# Substitutions in an antibody Fv against a sugar ABC transporter permease

The target is a sugar ABC transporter permease from Bacillota.

Target sequence: MEACTKGTVISTNRLWWLKINKKPIRTHLLDGADFPTVITVQYSVSGVNYKKRKFIGVGTSCPKEGEELSVFYLMDNPKKARIKL

Starting Fv, numbered sequentially along each chain: VH: EVQLVESGGGLVKPGGSLRLSCAASGFTISKYVMHWVRQTPEKRLEWVATINVNDGETYFPDSVKGRFTISRDNAKNSLYLQMNSLRAEDTAVYYCARRSLNYDEDDYEEEVVWGQGTTVTVSS VL: DIVMTQTPLSLSVTPGQPASISCKSSQRFLDPDARKNLNWYLQKPGQSPQLLIYYVSIRASGVPDRFSGSGSGTDFTLKISRVEAEDVGVYYCMQQTPSSLTFGGGTKVEIK

In silico complex, binder last:
């Protein structure tokens, strides 16, 4: 059984080592480059804090630090959760 | 099991050439960012080459640019470092390394896998 | 190019005592995301380097919670709350840009 709570984005970490080049012809190293992000979301269930990370691919709008997101968790194991963007 | 095994090191005279190999197992080498990193006799770590995951774009520090080339052979699942115009300061243990983002225990974690290294000595 | 300066160069620690290693970057970045790509590696005697900490403060899988990383701007710190015999080796910081990797000079940690 799943329940829903609000989680807060507590960090965003750009994967600078995973460069995605979008242009075939580039005028400089970062021309047309993008990088995916891993966000960390903190949520609470019955007074206990949990964290979950989520991969945000290039081309997807990345939530900002401090933004609230819906978190769906298993009621009998709140550590197992999914983050809705 | 993910493994990287370097080979091809040896003794070479200044001005010489050497090709290092890195055999990958447990993963498809073309799907990952791969590096060569060397460790000098003074125990400094120095990056020497990178090949990008998708387009195979390559990067080098100025110290080796124009002398070293990085490539991969997808059929052999192997990474190569071609070293030309070798100098005494290129003497080092050469490692290949894979940086990745893994899904582990219901979460994303970064991993760096290193080989055991192969020794290159450039000496008169 | 970025220069990463580690201090101290070596550290001799009584077992169970804390240790602290500093890493300073020569380059000031205005972009906070660029500053976050700082890793710590441990090379135990006779082994290849292994990742301890990435993005300043995140422990790699299997790394004990006695290891912690912190810092901002150009100044970064690795702390070991209680040094154990298995923690001996050389510690390196590394900062990565999209096109380069730069390692610190290393800090040797020994048990006294």
């Amino acid at each position: 059984m799943e329940a829903c709570t609000k989680g807060t984005v507590i960090s965003t970490n750009r994967l600078w080592w995973l460069k995605i080049n979008k242009k075939p012809i580039r005028t400089h190293l970062l021309d047309g480059a993008d990088f995916p992000t891993v966000i960390t979301v903190q949520y609470s269930v019955s007074g206990v804090n949990y964290k979950k990370r989520k991969f945000i691919g290039v081309g997807t709008s990345c939530p900002k630090e401090g933004e609230e997101l819906s978190v769906f968790y298993l009621m009998d194991n709140p550590k197992k959760a999914r983050i809705k963007l | 099991e993910v493994q990287l095994v370097e080979s091809g090191g040896g003794l070479v005279k200044p001005g010489g050439s050497l090709r290092l190999s890195c055999a990958a197992s447990g993963f498809t080498i073309s799907k990952y960012v791969m590096h060569w990193v060397r460790q000098t006799p003074e125990k400094r770590l120095e990056w020497v080459a990178t090949i990008n995951v998708n387009d195979g774009e390559t990067y080098f520090p100025d110290s080796v640019k124009g002398r070293f080339t990085i490539s991969r052979d997808n059929a052999k699942n192997s990474l190569y470092l071609q070293m030309n115009s070798l100098r005494a300061e290129d003497t080092a243990v050469y490692y290949c390394a894979r940086r990745s983002l893994n899904y582990d225990e219901d979460d994303y974690e970064e991993e760096v896998v290193w080989g055991q290294g192969t020794t290159v000595t450039v000496s008169s | 190019d970025i220069v990463m300066t580690q201090t101290p160069l070596s550290l001799s620690v009584t077992p169970g005592q804390p240790a602290s290693i500093s890493c300073k970057s020569s380059q000031r970045f205005l972009d906070p995301d660029a500053r976050k790509n700082l890793n710590w590696y441990l090379q135990k005697p006779g082994q290849s380097p292994q990742l301890l900490i990435y993005y300043v403060s995140i422990r790699a899988s299997g790394v004990p919670d006695r290891f912690s990383g912190s810092g901002s701007g150009t100044d970064f710190t690795l702390k070991i709350s209680r040094v154990e015999a298995e923690d001996v080796g050389v510690y390196y910081c590394m900062q990565q840009t999209p096109s380069s990797l730069t390692f610190g000079g290393g800090t040797k940690v020994e048990i006294k």

All structures and binding outcomes here are predictions, with no measured affinities behind them.

## CDR-H3 and the light-chain loops around target W16 and W17

VH L101 rests against target W17, V38 and F55, and VL P98 against target W16, L30 and F35. What does VH L101I/VL P98G do?

Predicted affinity is far lower, and the starting Fv remains the parent sequence. The mutant cannot be placed reliably. Glycine may loosen CDR-L3, or isoleucine's branching may fit poorly.

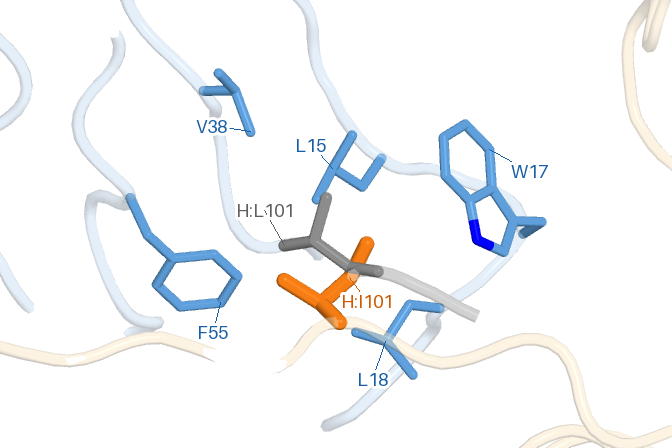
VH L101I near target W17, V38 and F55, with the old side chain gray, the new one orange and target residues blue. In every panel, a dashed line is a polar contact in that particular model; a bond that most other predictions lack is treated as absent in the text.

Suppose the same leucine becomes aromatic while VL S99, which grazes target L29, gains a methyl group. How does VH L101F/VL S99T fare?

It outperforms in silico and becomes the parent sequence. VH F101 lies against target W17, L18 and F55, VL T99 meets target L29, and VH D106 gains bonds to target K54 and the I83 backbone. Either substitution could help by covering more nonpolar surface.

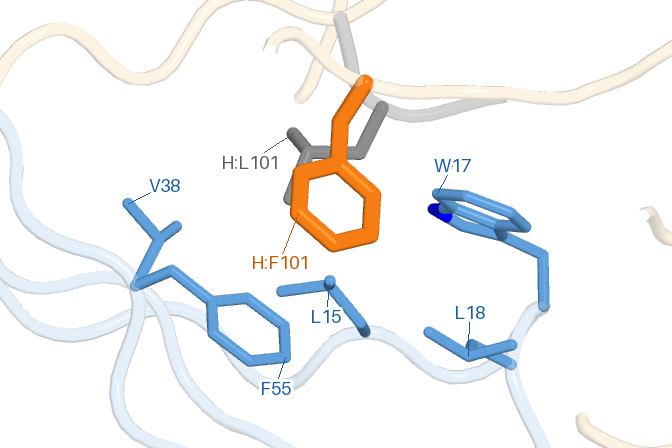
VH L101F with target W17, L18 and F55.

VH R99 leans on target W17, while VL D31 contacts target W16 and VL A34 brushes it. What follows from VH R99V/VL D31L/VL A34W?

This mutant is predicted to bind far more weakly, and no dependable complex emerges. Extra hydrophobicity near the tryptophans is apparently not enough, and the lost charges or added bulk may be responsible.

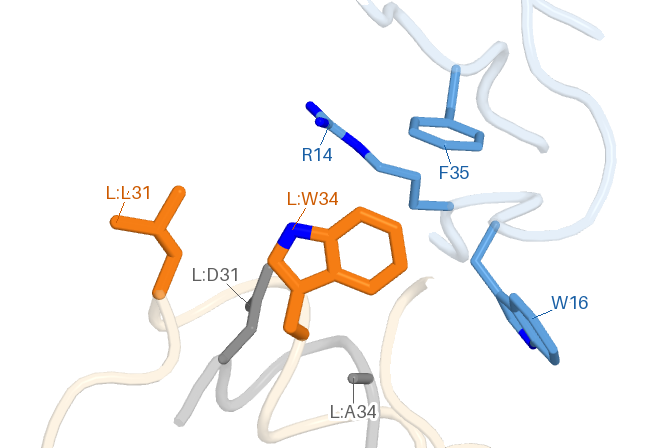
VL A34W and VL D31L beside target R14, W16 and F35.

VH V33 and VH R99 both touch target W17, and VL P98 meets target W16, L30 and F35. What about VH V33Y/VH R99I/VL P98L?

The combination is computed to be strongly unfavorable. The Fv docks differently, with VH Y33 on target G59, VL L98 on target V58 and VH I99 lacking a steady partner. The new side chains probably fit the original site poorly.

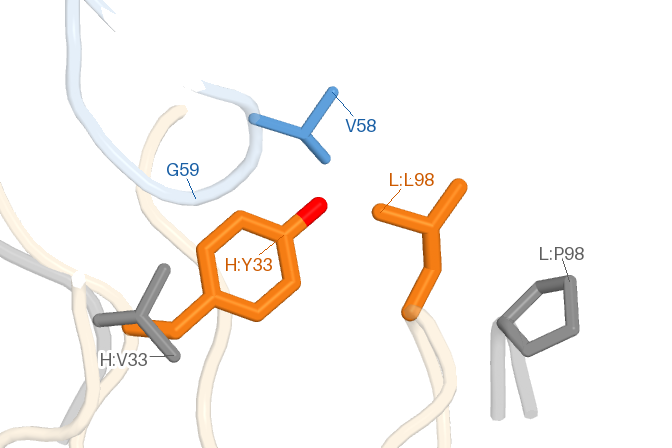
VL P98L and VH V33Y with target V58 and G59.

VL D33 contacts target R14 and W16, while VL N37 touches that tryptophan and hydrogen-bonds to the target R14 backbone. How does VL D33S/VL N37I compare?

It underperforms badly in silico, leaving no trustworthy pose. One possibility is that a branched, nonpolar side chain suits this polar backbone edge poorly.

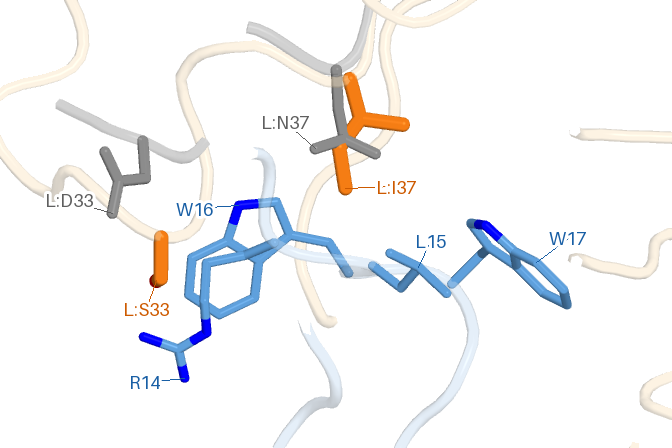
VL D33S and VL N37I overlaid near target R14 and W16.

## CDR-H2 and the two CDR3 loops

VH D55 and VH E57 hydrogen-bond to target N21, and the glutamate also pairs with target K19 and R26. With VH F101 on target W17, L18 and F55, what is expected of VH D55Y/VH E57N/VH F101Y?

These substitutions are expected to reduce affinity greatly. VH Y101 keeps the same partners, VH Y55 lies along target N21, K23 and P24, and VH N57 bonds only to target N21. The missing salt bridges are a plausible cause.

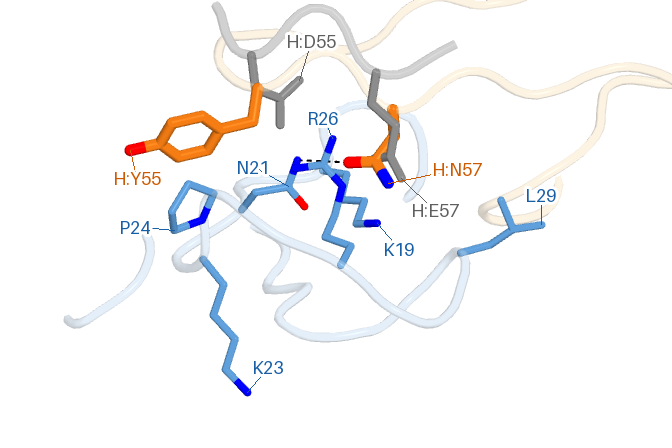
VH E57N and VH D55Y among target K19, N21, P24 and R26.

VH R99 adjoins target W17, VH D107 forms a salt bridge with target K52, and VL T99 touches target L29. Where does VH R99Y/VH D107G/VL T99V stand?

Its predicted affinity falls far below that of the parent sequence. With the pose uncertain, lost charges and a floppier CDR-H3 are only candidate explanations.

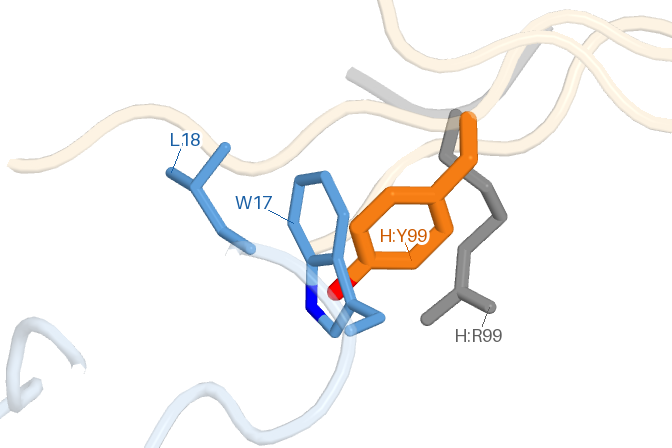
VH R99Y overlaid beside target W17 and L18.

Next to VL T99 and its contact with target L29, VL S100 has no regular partner. What happens with VL T99S/VL S100P?

Much weaker binding is predicted, with no clear docking arrangement. The starting Fv docks with serine at VL 99, so suspicion falls more on proline constraining the loop.

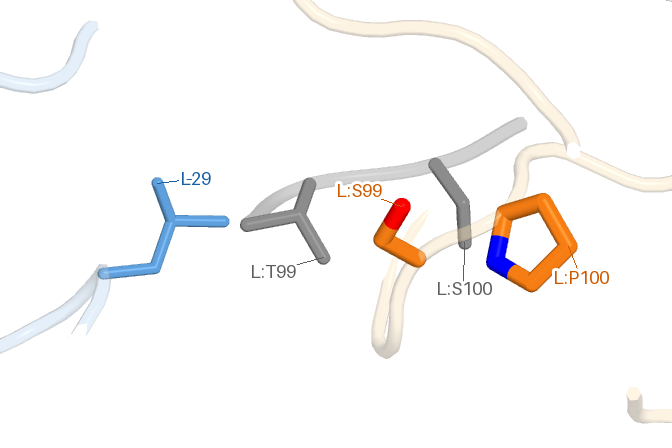
VL T99S and VL S100P overlaid near target L29.

VH S100 skims target W17, while VH Y108 nestles among target L15, V38, R53 and F55. What is the effect of VH S100L/VH Y108F?

The pair is computed to be highly unfavorable. VH F108 preserves the tyrosine's contacts, VH L100 finds no steady partner, and VL N37 loses its bond to target R14. These modest shifts do not explain so large a drop.

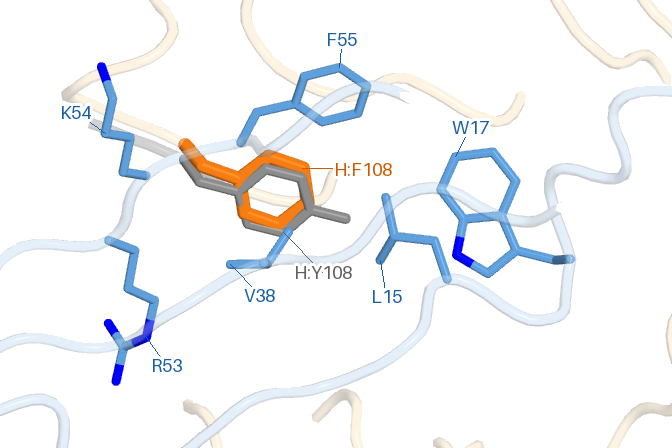
VH Y108F amid target L15, V38, R53 and F55.

VH D55 bonds to target N21. VH D106 touches target R82, pairs with target K54 and hydrogen-bonds to the target I83 backbone. How do the longer side chains of VH D55Q/VH D106E perform?

They underperform by a wide margin in silico. VH Q55 switches to target R26, and VH E106 retains only target R82. Since glutamate keeps the charge yet loses the bonds, length probably matters at VH 106.

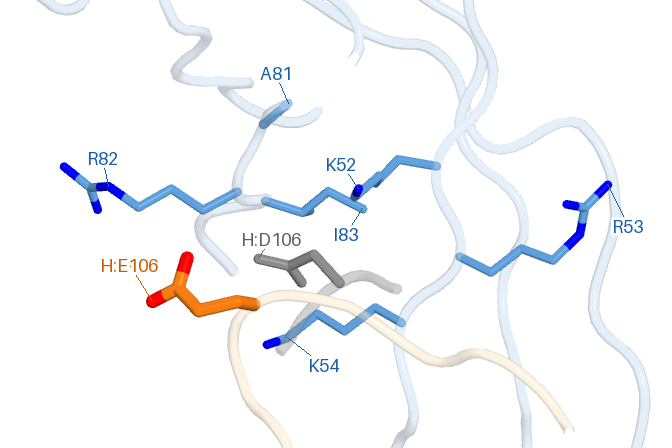
VH D106E with target K54, R82 and I83.

## Target residues 13–19 and the K52–F55 strand

VH K31 has no lasting target contact, VH R99 lies on target W17, and VL N37 engages target R14 and W16. What does VH K31Y/VH R99K/VL N37Q bring?

This mutant is predicted to bind more tightly and takes over as the parent sequence. VH K99 stays on target W17, VH Y31 still lacks a partner, and VL Q37 only brushes target R14, W16 and W17. CDR-L1 gives up some contact with target W16, while VH Y103 gains a hydrogen bond to the target F55 backbone. CDR-H3 may be better seated, but no single substitution can be credited.

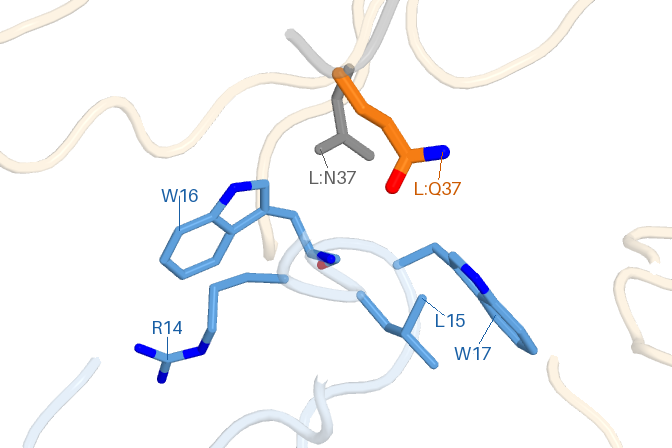
VL N37Q beside target R14, W16 and W17.

VL K36 just reaches target W16, and VL Q96 sits against target W17. What results from VL K36L/VL Q96W?

Predicted affinity is much lower, and the binding mode is unresolved. A bulky indole may crowd the space around target W17.

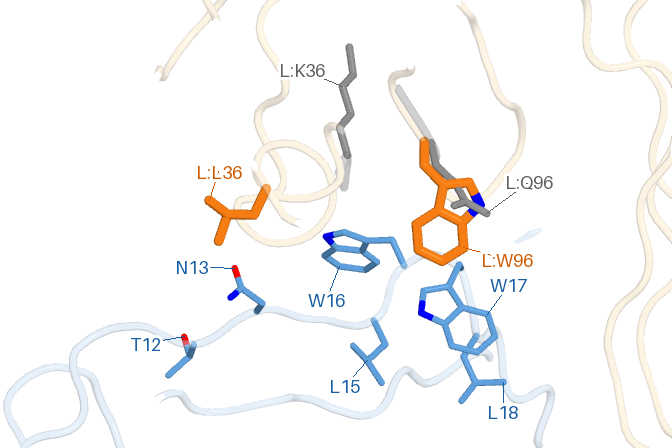
VL Q96W and VL K36L overlaid near target W16 and W17.

VH Y59 lightly touches target K19 and L29, VH S100 grazes target W17, and VH E105 makes a backbone hydrogen bond with target K52. How does VH Y59M/VH S100Q/VH E105D turn out?

It is expected to reduce affinity sharply and gives no credible complex. Both mutants that enlarge VH S100 fare poorly, suggesting limited room, although neither changes it alone.

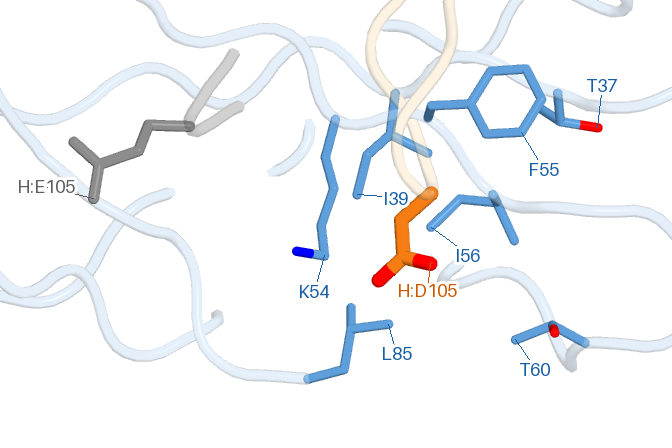
VH E105D overlaid with target K54, F55 and I56.

VH D106 holds target K52, R53, K54 and I83, and VH Y108 covers target L15, V38, R53 and F55. What comes of VH D106I/VH Y108A?

Binding is predicted to be far weaker, with no settled pose. Removing a salt bridge and a broad aromatic surface together likely frees CDR-H3 from the strand.

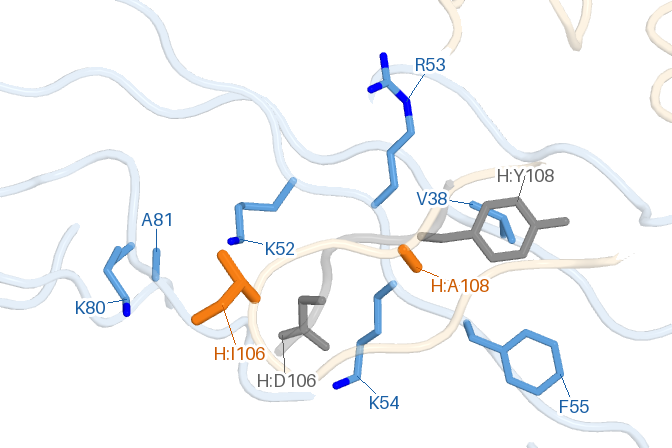
VH D106I and VH Y108A overlaid along target K52, R53, K54 and F55.

VH K99 flanks target W17, while VL Y55 contacts target N13 and L15 and bonds to the target R14 backbone. What does VH K99M/VL Y55N change?

The mutant underperforms heavily in silico and lacks a reliable placement. Losing the tyrosine ring may be costly. Every uncharged replacement at VH 99 also fares poorly, hinting that the charge matters, though other substitutions always accompany it.

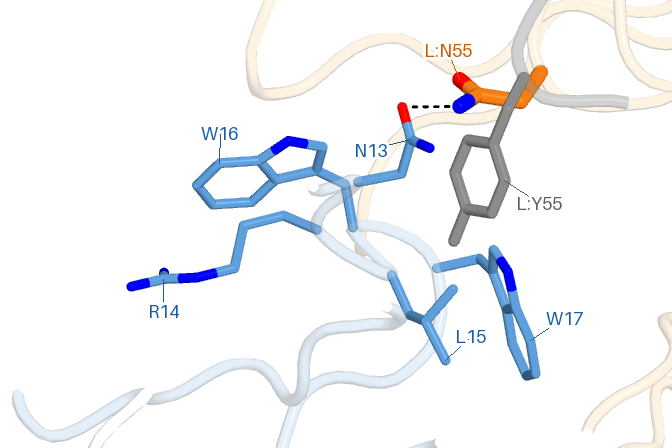
VL Y55N next to target N13, R14 and L15.

## The whole interface

The best design carries VH K31Y/VH R99K/VH L101F/VL N37Q/VL S99T. Its predicted affinity is far higher than that of the starting Fv, and its interface is modelled with moderate confidence.

Its sequence: VH: EVQLVESGGGLVKPGGSLRLSCAASGFTISYYVMHWVRQTPEKRLEWVATINVNDGETYFPDSVKGRFTISRDNAKNSLYLQMNSLRAEDTAVYYCARKSFNYDEDDYEEEVVWGQGTTVTVSS VL: DIVMTQTPLSLSVTPGQPASISCKSSQRFLDPDARKQLNWYLQKPGQSPQLLIYYVSIRASGVPDRFSGSGSGTDFTLKISRVEAEDVGVYYCMQQTPTSLTFGGGTKVEIK

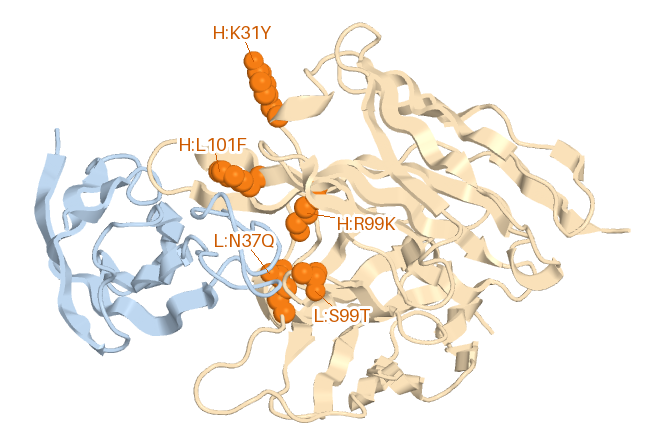
The final complex, with the target pale blue, the binder pale orange and side chains that differ from the start as orange spheres.

The predictions favor a binder that surrounds target W16, W17 and F55 with well-fitted side chains: phenylalanine at VH 101, tyrosines at VH 103, VH 108 and VL 55, a long positive residue at VH 99, glutamine at VL 96 and proline at VL 98. Threonine at VL 99 extends this surface to target L29.

They also favor acids facing the target's basic residues, with VH E57 at target K19 and R26, VH D107 at target K52, and the short VH D106 at target K54. VH D55 adds a hydrogen bond to target N21.

They disfavor removing these charges, enlarging VH S100, adding hydrophobic bulk to CDR-L1 or VL 96, and adding or removing proline in CDR-L3. Because every mutant combines substitutions, each preference at a single position remains an inference.